Nanobody substitutions against a cyclophilin-like domain

Target, a cyclophilin-like domain-containing protein from Thalassospira marina: MGATVMKVSLLFDDDSVQFALPDNPTARDLLALVPFDVHITDFGQREAIGFLPRPLAVSGPLTKDLSIGDLAYFPKGPYLSVFHNDQRPIIPTSGAIIVGRAICGLKNLAFYDGVSATMMPAVISPKQPSNHRPFAEAV

Starting nanobody, numbered sequentially: QVQLVESGGGLVQAGGSLRLSCAASGISISDSIMAWYRQDPGKQRALVARINDASQANYDDSVKGRFTISRDNAKNTVHLQMNSLKPEDTAVYYCNALSLSGRGFYWGQGTQVTVSS

Structure prediction before any mutation:
């Protein structure tokens, strides 16, 4: 049960960002909410922000320890952030729950502001078994 | 309904100081992330400083030690104290709010800062 990797994709017209989701109740509730449309706004060329259509389940302690590639849920919006170019983000003092980690396509976020995107369950790909990763990503 | 109004821009000589103000209405800044951006002609807006609901701040490296962002929740205002100004600080400065209660991003109209040598 705990070894299954949950994934979602954020889809723009021609691009996507894929996230691996940790096994926590908030991330599971995000997976239960997909698919949904979200308006993506860029914040300072450092993070992409999208307000959610409903709150997610909150479990465990909130954190302020966020890094580039984290998909963070902020209950007070509620909103999601993806930090794509800010090693030390400034966030609400209430903190966030990490609900994902970008595994590909993170740099695509630099090109989208004020757009509609769709968060989707990840497509199961038969041509990408667990050992079929590009060598450069392993280094 | 939400409005951010910048003031305090102007012409100043290099080495001088200016204090920008941003008055918010239609939202409370008390649980918002407030920011200042600046925009050179023909370029995208660039982040200068951000401040969270507990007055923790960070700065672009080019202004660190010279600029200070602050908030006054009672007056619903945010400020940018700009010291030791350089000609390269010349830009339109914009106030920005990530408002949790307003569920959105809001921008001011901008205020011009011109630093002459």
């Amino acid at each position: 049960m705990g070894a299954t990797v949950m994934k979602v994709s954020l889809l723009f017209d021609d691009d996507s960002v894929q996230f691996a989701l940790p096994d926590n109740p908030t991330a599971r509730d995000l997976l239960a909410l997909v698919p949904f449309d979200v308006h993506i706004t860029d914040f300072g060329q450092r993070e992409a922000i999208g307000f959610l259509p409903r709150p997610l389940a909150v479990s465990g302690p909130l954190t302020k320890d966020l890094s580039i590639g984290d998909l963070a849920y902020f209950p007070k919006g509620p909103y999601l952030s993806v930090f794509h170019n800010d090693q030390r983000p400034i966030i609400p003092t209430s903190g966030a729950i990490i609900v994902g980690r970008a595994i590909c396509g993170l740099k695509n976020l630099a090109f989208y502001d004020g757009v509609s995107a769709t968060m989707m369950p990840a497509v199961i790909s038969p041509k990408q078994p667990s050992n079929h990763r590009p060598f450069a990503e392993a280094v | 309904q939400v409005q951010l109004v910048e003031s305090g821009g102007g012409l100043v000589q290099a080495g001088g100081s200016l204090r920008l103000s941003c008055a918010a209405s239609g939202i409370s800044i008390s649980d918002s992330i407030m920011a200042w951006y600046r925009q050179d002609p023909g370029k995208q807006r660039a982040l200068v400083a951000r401040i969270n609901d507990a007055s923790q701040a960070n700065y672009d490296d080019s202004v660190k030690g010279r600029f200070t962002i602050s908030r006054d929740n009672a007056k619903n205002t945010v400020h940018l104290q700009m010291n030791s100004l350089k000609p390269e600080d010349t830009a339109v400065y914009y106030c920005n709010a990530l408002s949790l209660s307003g569920r959105g991003f809001y921008w001011g109209q901008g205020t011009q800062v011109t630093v002459s040598s």

All structures and outcomes here are computed predictions, not measurements.

1. N52R replaces a CDR2 asparagine that touches target I90 and hydrogen-bonds to the backbone of target I91. Relative to the starting design, the first reference, the predicted interaction is greatly weakened. The variant has no reliable binding orientation; arginine may be too long for this site.

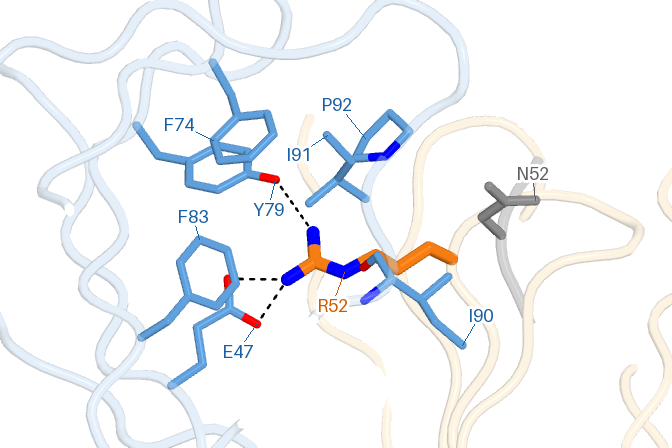
Binder N52R near target I90, I91 and P92, with the old side chain gray, the new one orange and target residues blue. These views use one predicted model apiece and draw its polar contacts as dashes; the text goes by what most predictions agree on, which may be fewer bonds.

2. I33W changes a CDR1 isoleucine nestled against target F43, I90, I91 and P92. With tryptophan installed, the nanobody is expected to be a far inferior binder. Its placement becomes uncertain, perhaps because the large ring cannot fit this hydrophobic patch.

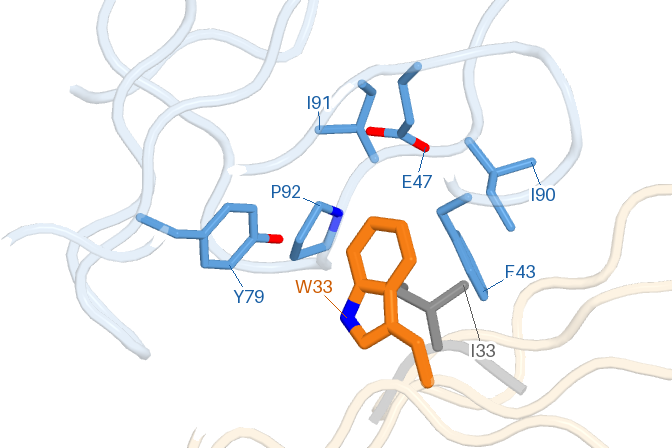
Binder I33W with target F43, I90, I91 and P92.

3. D53L replaces a CDR2 aspartate that hydrogen-bonds to both the side chain and backbone of target T93. With leucine in place, predicted binding falls sharply. No dependable complex emerges, plausibly because leucine's side chain cannot form those bonds.

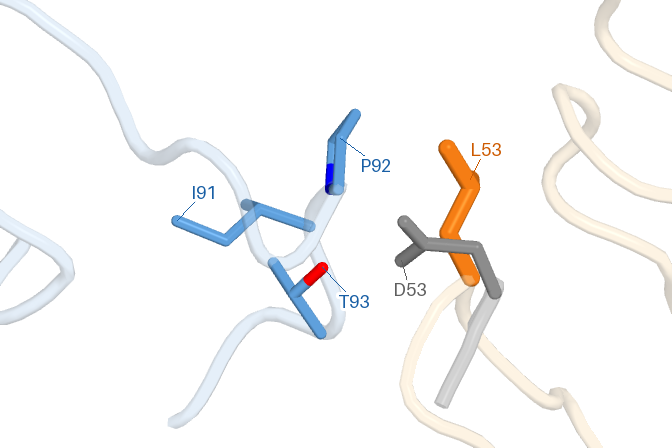
Binder D53L, overlaid on the reference pose, near target P92 and T93.

4. N58A shortens a CDR2 residue that touches target I90 and hydrogen-bonds to the backbone of target R88. Introducing alanine is predicted to lower binding. Contact with I90 survives, but the hydrogen bond disappears, as does the salt bridge from binder D60 to target R46. A polar group may be useful here.

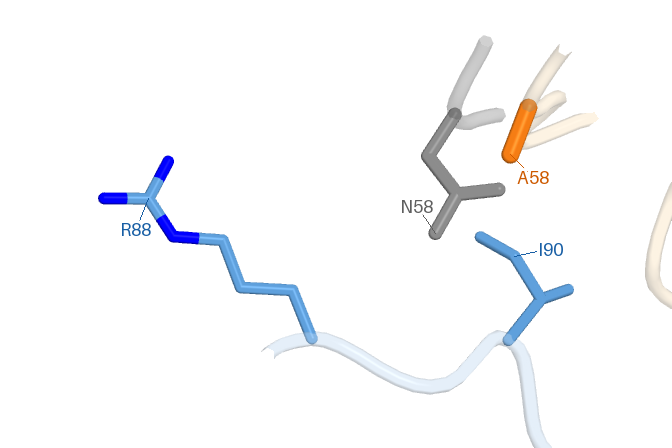
Binder N58A with target R88 and I90.

5. D53M puts methionine in place of the aspartate bonded to target T93. The modelled interaction is much weakened, and again the binder cannot be placed with confidence. The likely problem, as with leucine, is a nonpolar side chain facing polar partners.

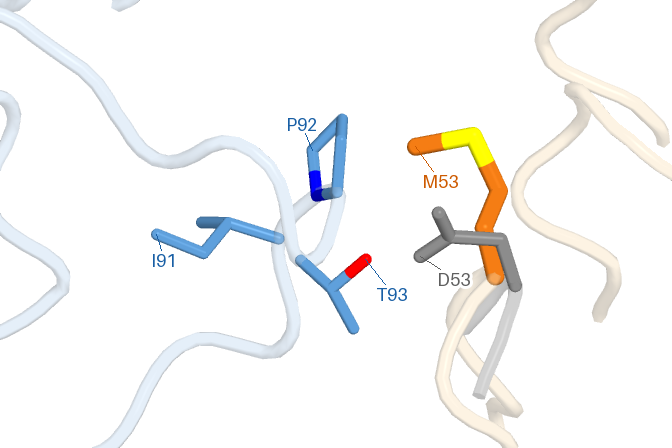
Binder D53M, overlaid on the reference pose, near target P92 and T93.

6. F105Y adds a hydroxyl to a CDR3 ring lying against target T41, F43 and I49. The variant is predicted to be an inferior binder. Tyrosine keeps T41 and F43 but loses I49, while binder A35 and L98 lose target F43. New contacts arise from binder Q44 and N96, but the hydroxyl seems to unsettle the hydrophobic packing.

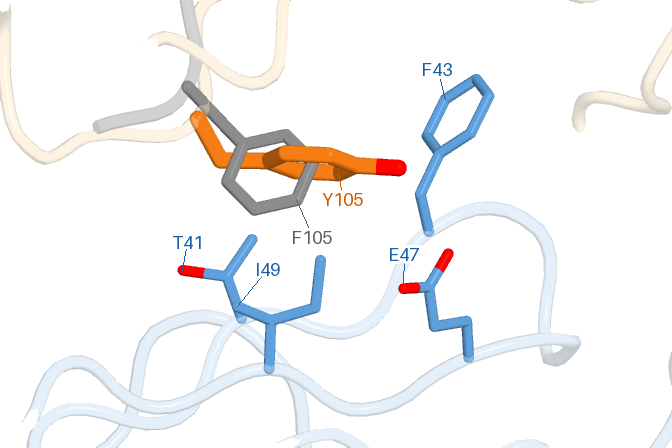
Binder F105Y with target T41, F43 and I49.

7. N58D puts a negative charge on the residue beside target R88 and I90. With aspartate in place, computed binding rises, and the variant becomes the reference. The contacts do not explain this: D58 keeps I90, but loses the backbone hydrogen bond and sits near the like-charged target D86, and binder D60 loses its salt bridge. Attraction to the nearby target R46 and R88 may compensate.

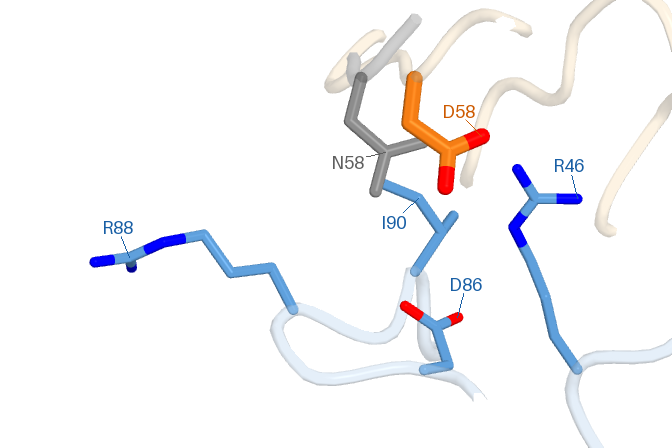
Binder N58D with target R46, D86, R88 and I90.

8. L98Y replaces a CDR3 leucine resting on target F43, I49 and F51. Introducing tyrosine is expected to lower binding greatly. The ring retains these partners and also reaches target Y79, so contacts alone give no explanation. Burying a hydroxyl among hydrophobic residues may be costly.

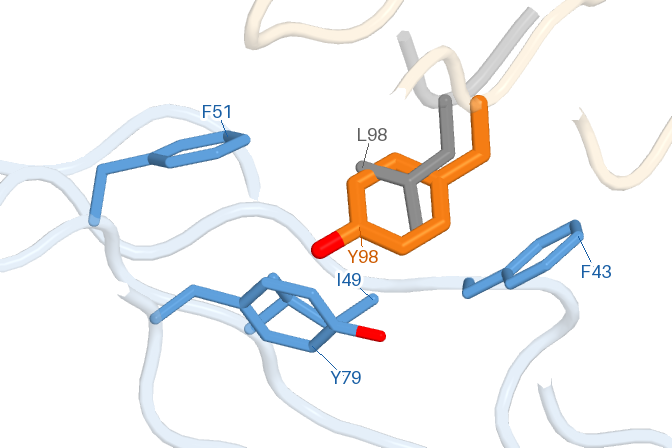
Binder L98Y with target F43, I49, F51 and Y79.

9. D53E lengthens the aspartate that, in the current reference, touches target P92 and T93 and hydrogen-bonds to the latter. The predicted interaction is strengthened, and D53E joins N58D in the reference. Glutamate makes the same contacts, leaving the gain unexplained, though its extra reach may allow more relaxed hydrogen-bond geometry.

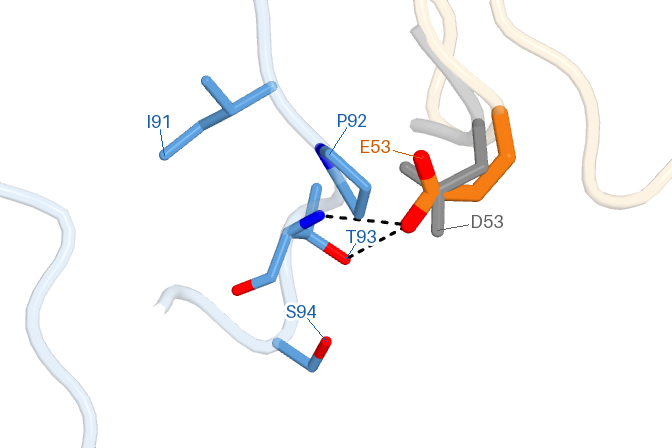
Binder D53E with target P92, T93 and S94.

10. R103Q replaces a CDR3 arginine that lies on target F51 and hydrogen-bonds to the backbones of target L52 and G77. With glutamine installed, the nanobody is modelled as a poorer binder. It keeps F51 and the bond to G77, and binder L100 gains target P92, but the bond to L52 is lost. Glutamine is probably too short to bridge both backbone sites.

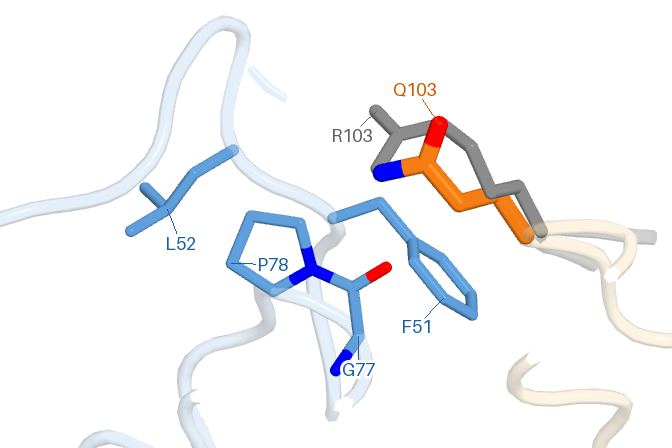
Binder R103Q with target F51, L52 and G77.

11. L98F puts phenylalanine in place of the leucine on target F43, I49 and F51. Predicted binding rises, and L98F is carried into the reference. Like tyrosine, the ring keeps these contacts and adds target Y79. The site therefore appears to welcome an aromatic ring, provided it has no hydroxyl.

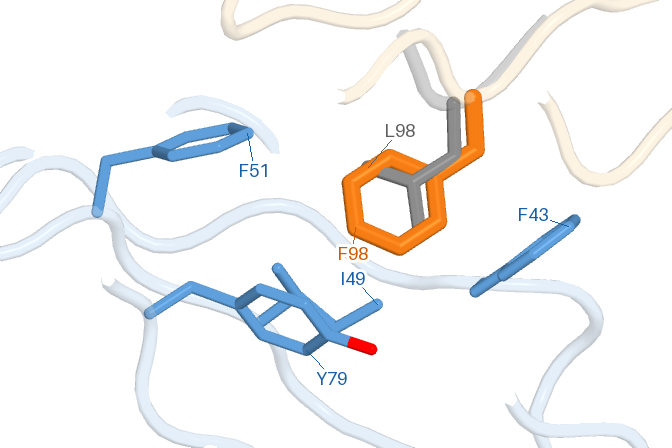
Binder L98F with target F43, I49, F51 and Y79.

12. I33H substitutes histidine for the isoleucine against target F43, I90, I91 and P92. Introducing it lowers computed binding substantially. Histidine misses I90, binder A35 loses target F43, and binder R50 loses its salt bridge to target D86, although binder D58 gains one to target R46. Together with I33W, this suggests that the patch suits a compact aliphatic side chain better than a ring.

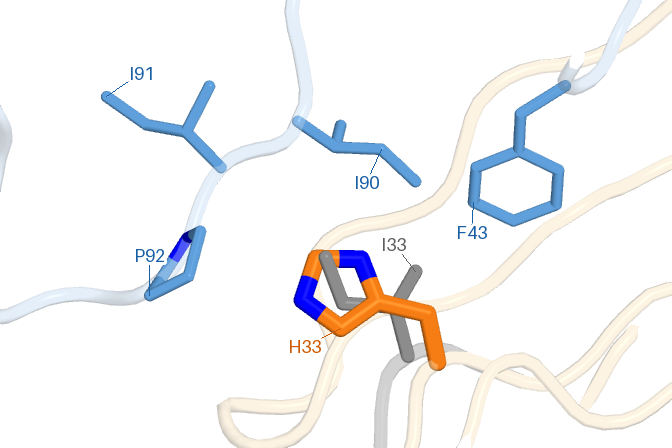
Binder I33H with target F43, I90, I91 and P92.

13. R103W exchanges the arginine contacting target F51, L52 and G77 for tryptophan. The modelled interaction is weakened. Tryptophan rests on F51 and bonds to the G77 backbone but, like glutamine, misses L52. Arginine's ability to donate hydrogen bonds in several directions probably matters more than bulk.

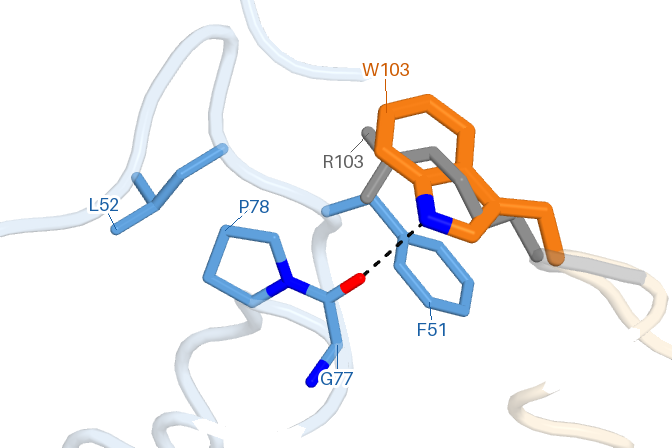
Binder R103W with target F51, L52 and G77.

14. F105V shrinks the side chain lying on target T41, F43 and I49. With valine installed, the nanobody is expected to be an inferior binder. Valine loses I49, and binder A35 and R50 lose target F43, despite some new contacts elsewhere. Tyrosine also lost I49, suggesting that phenylalanine has the right combination of reach and hydrophobicity.

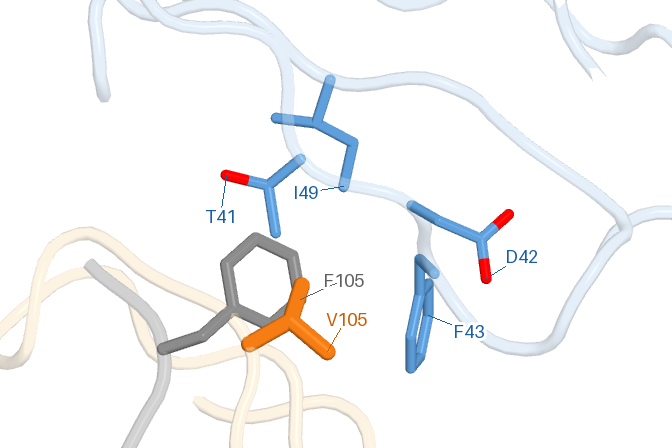
Binder F105V with target T41, F43 and I49.

15. N52R is now made on the N58D/D53E/L98F reference, where the asparagine hydrogen-bonds to the backbone of target I91. With arginine in place, predicted binding falls steeply. This time it forms a salt bridge with target E47 and touches target I90 and P92, but loses the backbone bond, while binder I33 loses target I90, I91 and P92. The long side chain seems to gain its contacts by displacing that packing.

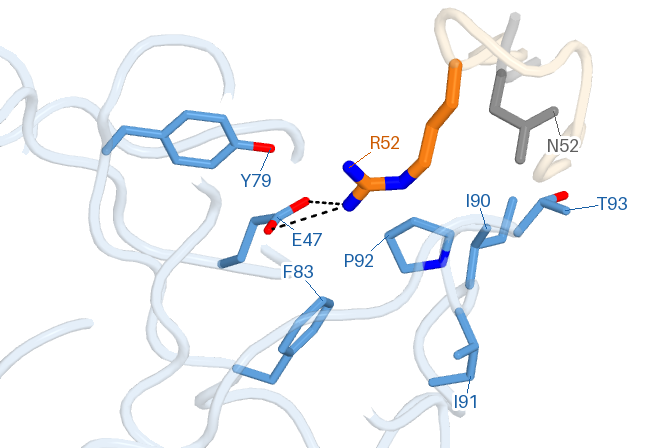
Binder N52R with target E47, I90, I91 and P92.

The best design is D53E/N58D/L98F, with a confidently modelled interface and much better predicted binding than the start: QVQLVESGGGLVQAGGSLRLSCAASGISISDSIMAWYRQDPGKQRALVARINEASQADYDDSVKGRFTISRDNAKNTVHLQMNSLKPEDTAVYYCNAFSLSGRGFYWGQGTQVTVSS

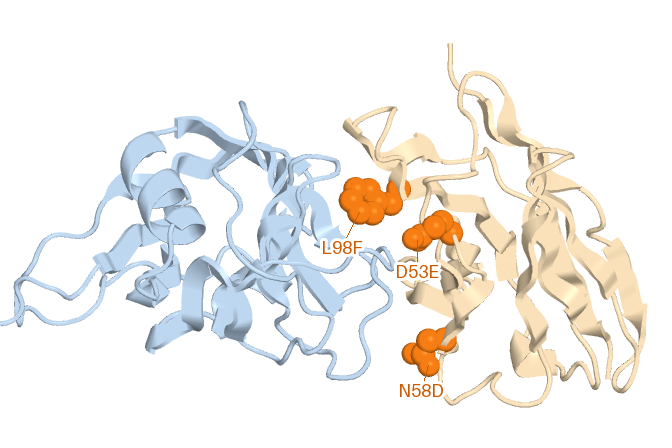
The final complex, with the target pale blue, the binder pale orange and the substituted side chains as orange spheres.

The predictions favor close hydrophobic packing around target F43: isoleucine at binder 33, which also meets target I90 to P92, and phenylalanine at binder 98 and 105, which together cover target T41, I49, F51 and Y79.

Around this core they favor specific polar partners: asparagine at binder 52 for the target I91 backbone, glutamate at 53 for target T93, and arginine at 103 for the target L52 and G77 backbones. Aspartate is preferred at binder 58 and forms a salt bridge with target R88 in the final model. Binder Y37, bonded to the target G44 backbone, and R50, paired with target E47 and D86, also support the interface but remain untested.

On the binder, the predictions argue against tyrosine at 98 or 105, valine at 105, bulky or polar rings at 33, arginine at 52, nonpolar residues at 53, alanine at 58, and replacements at 103 that give up the bond to target L52.